Mutations in a minibinder against a FIST domain-containing protein

The target was a FIST domain-containing protein from an Omnitrophica bacterium.

Target sequence: MVGKAPELDFMVDYEIRSARRYQRFVSMVMVGNDSVDEKFQAIFPDVVRDSDECFCTDKGAFVLMGETDGTGALIAIDRYKKFFEGSVDLRFGVASFPFDGNTAEELISTALRRFGQARNGEIGTVVTTG

Starting binder: HMTDAEIRKEFNRLKPLFLKKIKELVAIINEQAKTAGLEKRNRLLRNKRFLQKFARDLNRPGKDADEMIDLAASVEHQIGLVEAVIAE

Backbone model:
Amino acid sequence: MVGKAPELDFMVDYEIRSARRYQRFVSMVMVGNDSVDEKFQAIFPDVVRDSDECFCTDKGAFVLMGETDGTGALIAIDRYKKFFEGSVDLRFGVASFPFDGNTAEELISTALRRFGQARNGEIGTVVTTG
Amino acid sequence: HMTDAEIRKEFNRLKPLFLKKIKELVAIINEQAKTAGLEKRNRLLRNKRFLQKFARDLNRPGKDADEMIDLAASVEHQIGLVEAVIAE
């Protein structure tokens, strides 16, 4: 599902190693919907904070948020919702180190699984558990 | 086999070389981004931001030897990834 981005695994893994060393948090957010298109892909990278990394996919984007816990991720998500309100219907899956995993694979797969759950909800659904 | 002092000396030797290489790669990214298609432009700019993050991490004081080893290896790996993106 997620397209191949060799730097995704590396960047997430580096952020986790740094967070473990300094006792900080990392969040991953999968954001999107079934109708995400090139317009979303052109705009969304400019919506994420300078400190976050965006990895666009065919169904949306992964956002890597260094030094950000689940509460901080929700704040960023609220900003995304407001920016795209009335334009693109978004759903969100969230995974945070260390609570939801200790590796890039675990965080990415968890965020993706929760995004899948969010697709069953109404517009704006954010899944942070399960 | 390497002592903390030997690791620190080697890291201090590599740091300015890494920072110079990062500066060169950022300049190439800035130039390519002017004419790149959407997907490549986004990938280039993501890599530029991560290179700039590494530059900040390289300059951060107070690293222990384990962090110096990890950071040096990570920077070297990122440089290789960026060079591949630039070559595409």

Every structure here was predicted, and every binding outcome was inferred from those predictions, not measured.

The first round introduced F50K into the starting binder, the initial working design. Phe50, on binder helix 2, lay against the target's Phe10, Met11, Tyr14 and Glu53. Computed binding went down sharply, and the mutation was dropped. The lysine variant could not be placed reliably on the target, probably because a flexible, charged chain was a poor substitute for a ring on this largely hydrophobic patch.

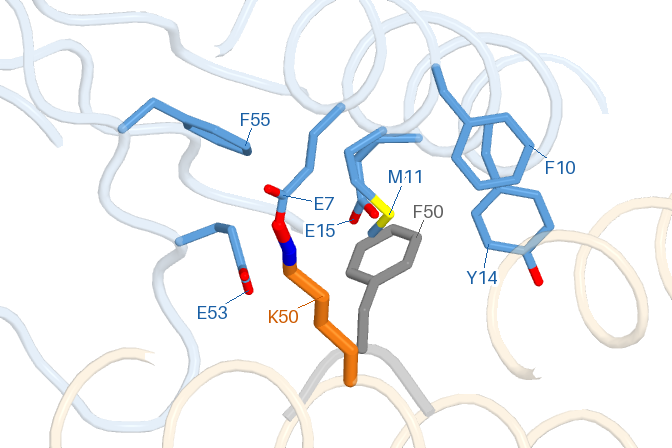
F50K near target Phe10, Met11, Tyr14 and Glu53, with the old side chain in gray, the new one in orange and target residues in blue. Dashes in these pictures mark polar contacts in a single prediction; only those that persist from model to model count as bonds in the text.

Round 2 tested R60Y in a binder loop, where Arg60 rested on target Tyr22 and hydrogen bonded to it. Predicted binding was essentially unchanged, and the working design stayed as it was. Tyr60 made no consistent target contact, suggesting that the arginine's interactions contributed little.

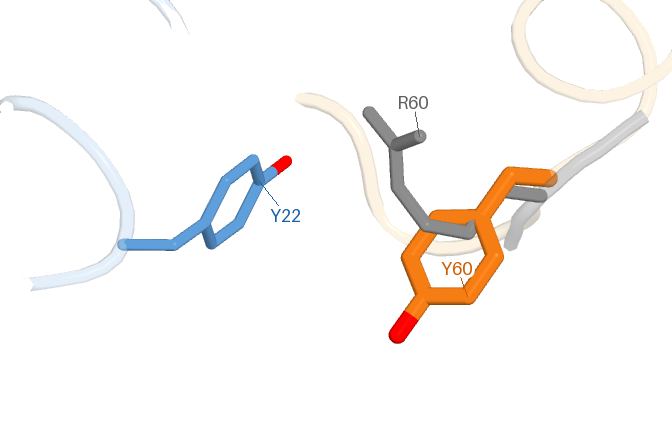
R60Y beside target Tyr22.

In round 3, Q78Y replaced a helix 3 glutamine that contacted target Phe10. Computed binding held level, and the mutation was not kept. Tyr78 reached both Phe10 and Met11, but binder Ser74 lost its contact with Phe10, so gains and losses may have cancelled.

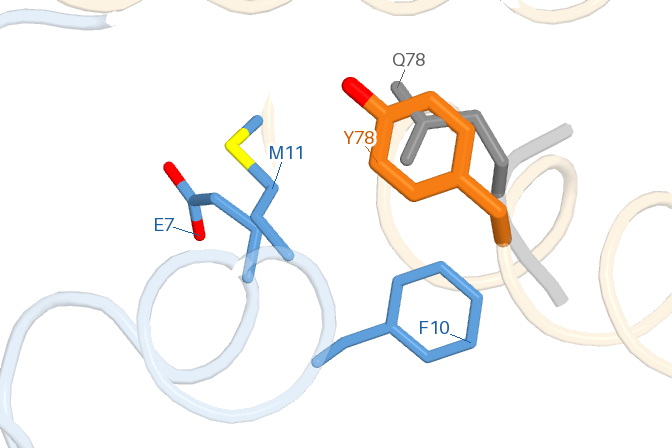
Q78Y with target Glu7, Phe10 and Met11.

Round 4 combined R43N and E67Q. Arg43, on helix 2, formed a salt bridge with target Glu7, while Glu67, on helix 3, lay against target Arg21 and hydrogen bonded to Tyr22. The pair was far inferior by the score and was discarded. Asn43 only grazed Glu7, whereas Gln67 kept both of the glutamate's contacts. Each mutation removed a charge complementary to the nearby target surface, but this round could not separate their effects.

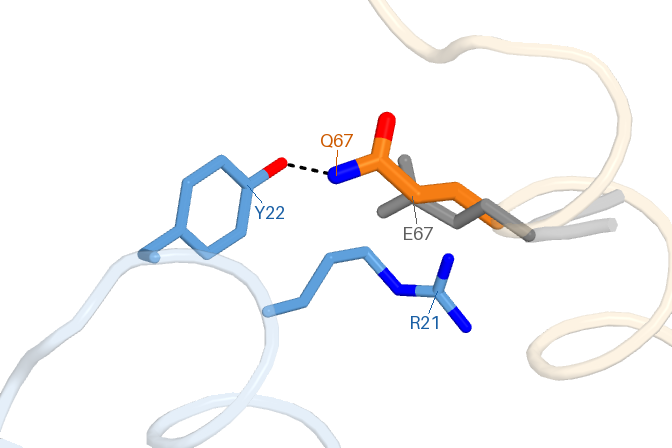
E67Q with target Arg21 and Tyr22.

Round 5 made the single mutation E67F, replacing the same glutamate beside target Arg21 and Tyr22. Predicted binding was reduced, so Glu67 stayed. The phenylalanine still touched Arg21 but could not hydrogen bond to Tyr22. Losing that bond, or the negative charge near the arginine, may have been responsible.

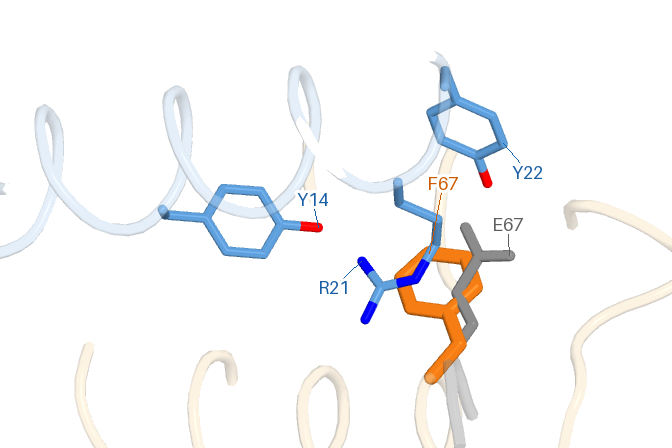
E67F among target Tyr14, Arg21 and Tyr22.

Round 6 paired L38S with R43Y on helix 2, where Leu38 contacted target Ala42 and Arg43 bridged to Glu7. Computed binding went down, and neither was retained. Ser38 had no lasting contact, and Tyr43 lay against Glu7 without an ionic partnership. Binder Asn47 and Arg46 also lost hydrogen bonds to the target, so the cost could have had several sources.

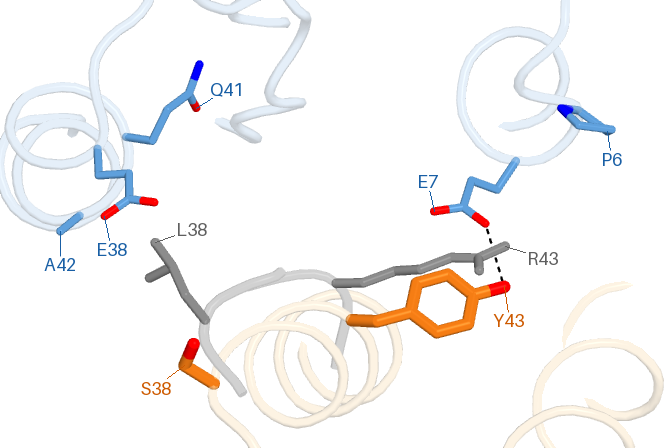
L38S and R43Y near target Glu7, Gln41 and Ala42.

Two charges were reversed in round 7, by R46E and D70R. Arg46, on helix 2, formed a salt bridge with target Glu7, touched Met11 and Phe55, and hydrogen bonded to the Cys54 backbone. Asp70, on helix 3, paired with target Arg17. This variant was inferior by the score and was set aside. Glu46 kept a backbone bond but sat near target Glu53, and Arg70 approached target Arg21. Two salt bridges had given way to like-charge encounters, either of which could explain the decline.

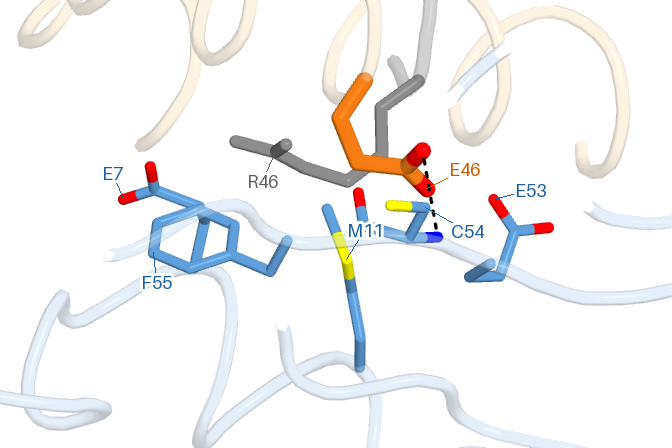
R46E with target Glu7, Met11, Glu53, Cys54 and Phe55.

Round 8 brought in N42H and H77Q. Asn42, on helix 2, only brushed target Gln41 and Pro45, and His77, on helix 3, contacted target Phe10. Predicted binding was improved, and this variant became the working design. His42 settled against Pro45, while Gln77 preserved the Phe10 contact. A flat imidazole against a proline ring was a plausible source of the gain, although neither mutation was tested alone.

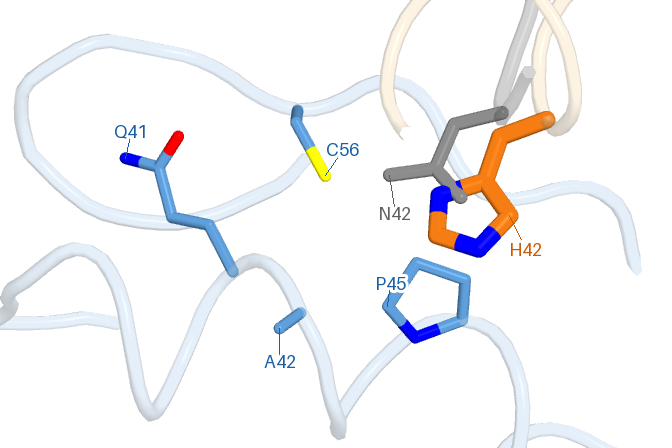
N42H near target Gln41, Ala42, Pro45 and Cys56.

In round 9, N47F replaced a helix 2 asparagine that hydrogen bonded to target Glu7. Computed binding hardly moved, and Asn47 was retained. Phe47 lay against Glu7 and Met11, but binder Phe50 lost contact with target Phe10 and Tyr14. The new packing may merely have offset what was given up.

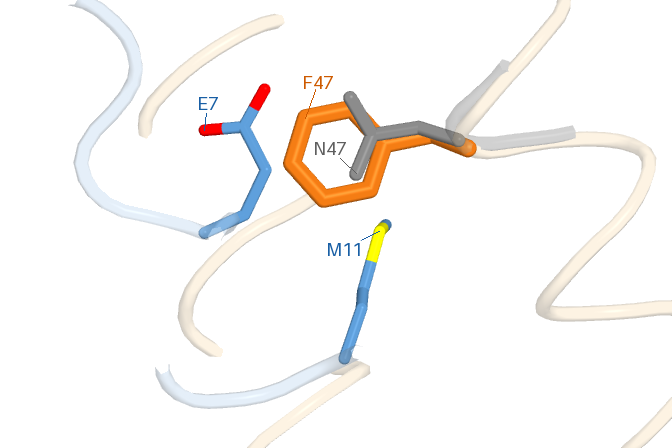
N47F with target Glu7 and Met11.

Round 10 joined D64N to L71R. Asp64, in a loop, formed a salt bridge with target Arg21, and Leu71, on helix 3, rested on target Tyr14. Predicted binding was greatly reduced, and both were rejected. Neither new residue held a target contact, and binder Arg60 came close to the like-charged Arg21. The pair made the binder more positive opposite the target's arginines and removed a hydrophobic contact, and either effect could have mattered.

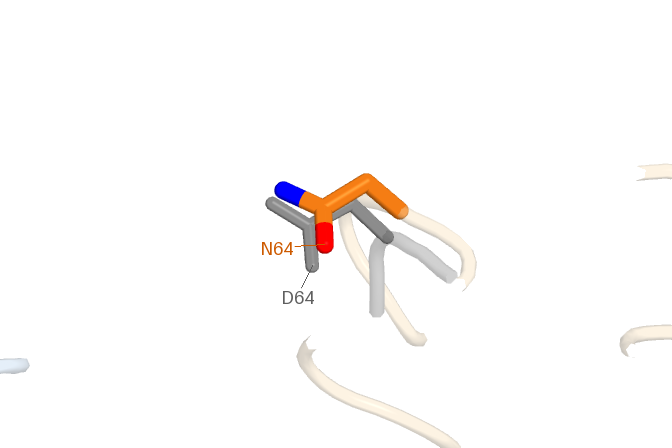
D64N, with the old binder laid onto the new pose and no target residue close enough to be drawn.

Round 11 tested R43F with R46D. Both arginines formed salt bridges with target Glu7, and Arg46 also contacted Met11, Glu53, Phe55 and the Cys54 backbone. Computed binding went down steeply, leaving the working design in place. Phe43 lay against target Lys4 and Glu7, while the short Asp46 scarcely reached Cys54, Phe55 and Cys56. Losing both bridges and placing a carboxylate at an acidic site probably contributed.

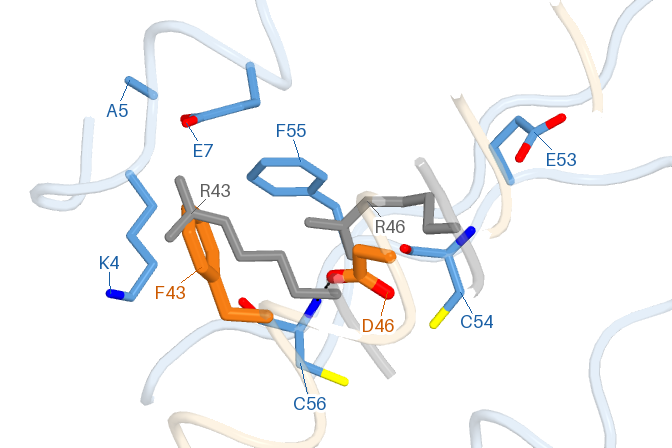
R43F and R46D near target Lys4, Glu7, Glu53, Cys54 and Phe55.

Round 12 applied R46F alone, replacing the arginine that linked target Glu7 to the Cys54 backbone. The result was inferior by the score and was not kept. Phe46 touched target Glu7, Leu8, Met11, Cys54 and Phe55 but made neither the salt bridge nor the hydrogen bond. Packing apparently could not replace a long, positive side chain here, consistent with both acidic variants.

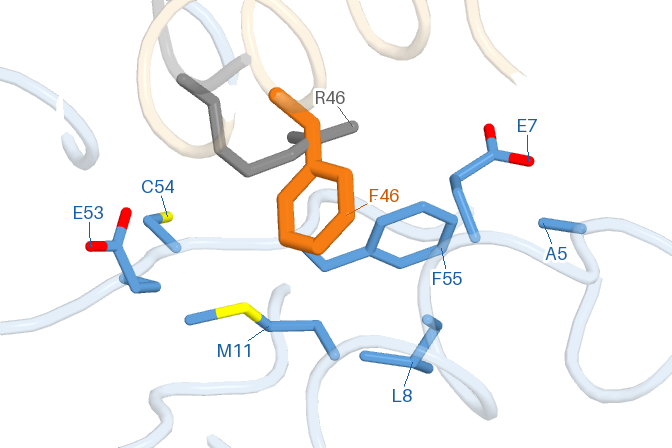
R46F among target Glu7, Leu8, Met11, Cys54 and Phe55.

In round 13, R43T replaced the other arginine paired with target Glu7. Predicted binding was about the same, and the working design kept Arg43. Thr43 made only a glancing contact with Glu7, so this salt bridge appeared dispensable, perhaps because binder Arg46 and Asn47 still engaged the glutamate.

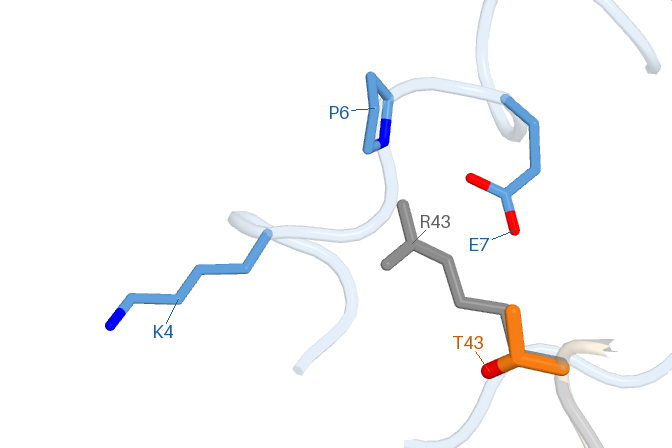
R43T with target Lys4, Pro6 and Glu7.

Round 14 introduced L81E on helix 3, where Leu81 lay against target Glu7 and Phe10. Computed binding showed no clear change, and the mutation was not adopted. Glu81 lost that packing and sat near the like-charged Glu7. New contacts from binder Arg43 and Arg46 to target Pro6 may have compensated.

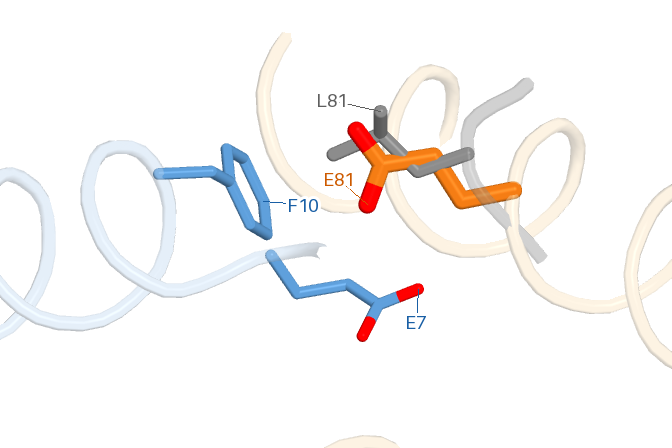
L81E beside target Glu7 and Phe10.

Round 15 tested E67Q by itself, at the glutamate that contacted target Arg21 and hydrogen bonded to Tyr22. Predicted binding was reduced by a wide margin, and Glu67 remained. Gln67 preserved both interactions, so the contacts did not explain the loss. The missing negative charge near Arg21 was the likeliest cause, as it was common to the glutamine and phenylalanine variants. This mutation may also have accounted for much of the drop in round 4.

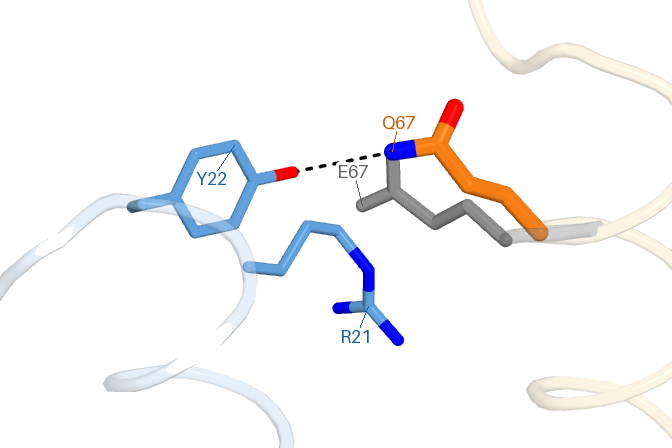
E67Q next to target Arg21 and Tyr22.

Round 16 combined F50Y and L71Y. In the working design, Phe50 contacted target Phe10, Met11, Tyr14 and Glu15, and Leu71 touched Tyr14. By the score the variant was far inferior, and it was abandoned. Tyr50 hydrogen bonded to Glu15 and touched Met11 and Glu53 but left Phe10 and Tyr14, while Tyr71 found no stable partner. Both mutations gave up packing against the target's aromatic rings, a likely cost that could not be assigned to either alone.

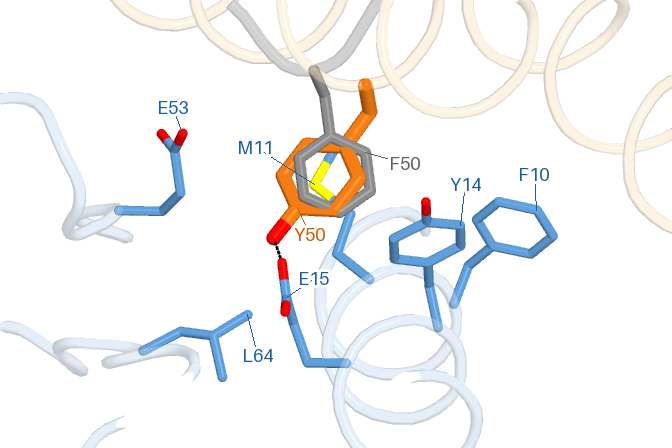
F50Y with target Phe10, Met11, Tyr14, Glu15 and Glu53.

In round 17, L81I replaced the leucine lying against target Glu7 and Phe10. Computed binding went up, and the variant became the new working design. Ile81 touched the same two residues, and binder Ser74 lost its Phe10 contact. The branched side chain may have fitted more snugly, but the contacts offered no clear explanation.

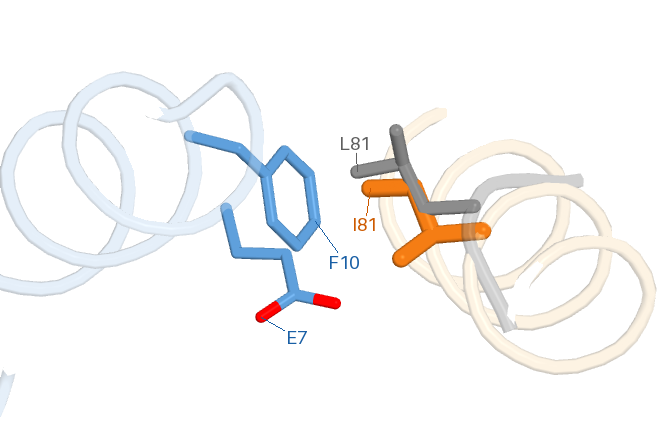
L81I beside target Glu7 and Phe10.

Round 18 paired R43Y with Q77W. Arg43 bridged to target Glu7, and Gln77 contacted target Phe10. Predicted binding was strongly reduced, and neither was carried forward. Tyr43 touched target Met1 and hydrogen bonded to Glu7. Trp77 lay against Phe10, but binder Ile81 lost that residue and Phe50 lost target Tyr14. Since threonine had been tolerated at position 43, the added bulk at one or both sites seemed a likelier cause than the missing charge.

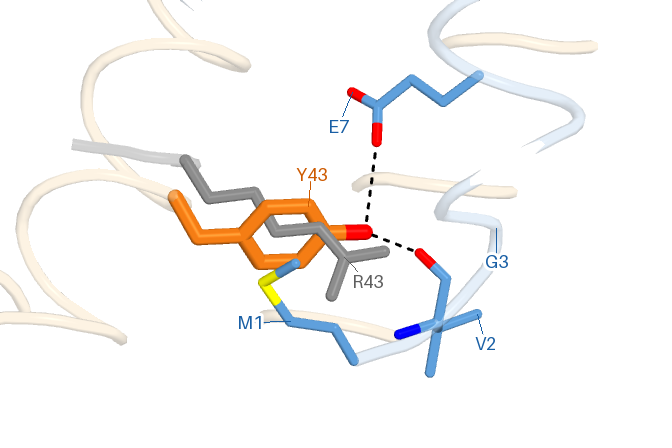
R43Y near target Met1, Val2, Gly3 and Glu7.

Round 19 made D66Q on helix 3, where Asp66 had only marginal contact with target Arg21. Computed binding went down, and the working design stood. Gln66 was equally peripheral, but the salt bridge from binder Asp70 to target Arg17 disappeared, as did the contact between binder Phe50 and target Phe10. The aspartate may have contributed through longer-range attraction to the target's arginines.

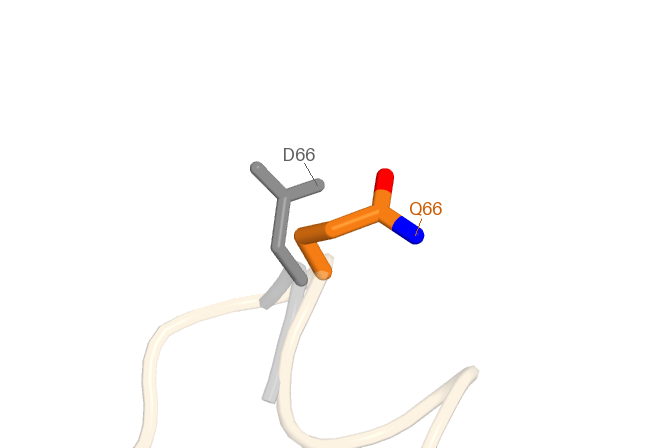
D66Q, with no target residue close enough to be drawn.

The best design overall came from round 17 and carried N42H, H77Q and L81I. It was far superior to the starting binder by the score, and its interface was predicted with confidence.

Final binder: HMTDAEIRKEFNRLKPLFLKKIKELVAIINEQAKTAGLEKRHRLLRNKRFLQKFARDLNRPGKDADEMIDLAASVEQQIGIVEAVIAE

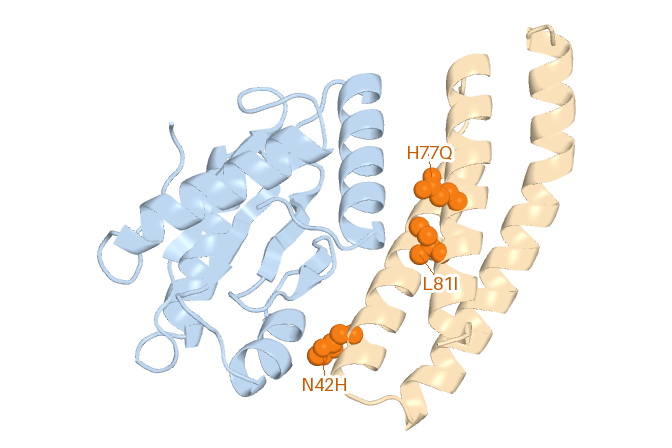
The final complex, with the target in pale blue, the binder in pale orange and side chains that differ from the start as orange spheres.

The predictions favored a hydrophobic center flanked by complementary charges. Target Phe10, Met11 and Tyr14 were best served by phenylalanine at binder position 50, with Phe54 and Leu71 alongside and isoleucine at 81. On the acidic flank, they favored arginine at 46, reaching target Glu7 and the Cys54 backbone. Opposite target Arg17 and Arg21, they favored acidic residues, most clearly Glu67 and Asp66, with Asp64 and Asp70 supported only by paired mutations. His42 against target Pro45 and Gln77 against Phe10 were favored as a pair. Binder positions 43, 47, 60 and 78 each tolerated a single substitution without predicted gain. The predictions argued against lysine at 50, replacing Arg46 and removing negative charge near the target's arginines, even with a similarly shaped amide. Less directly, they disfavored large or charged replacements for Leu71, and tyrosine at 43 together with tryptophan at 77.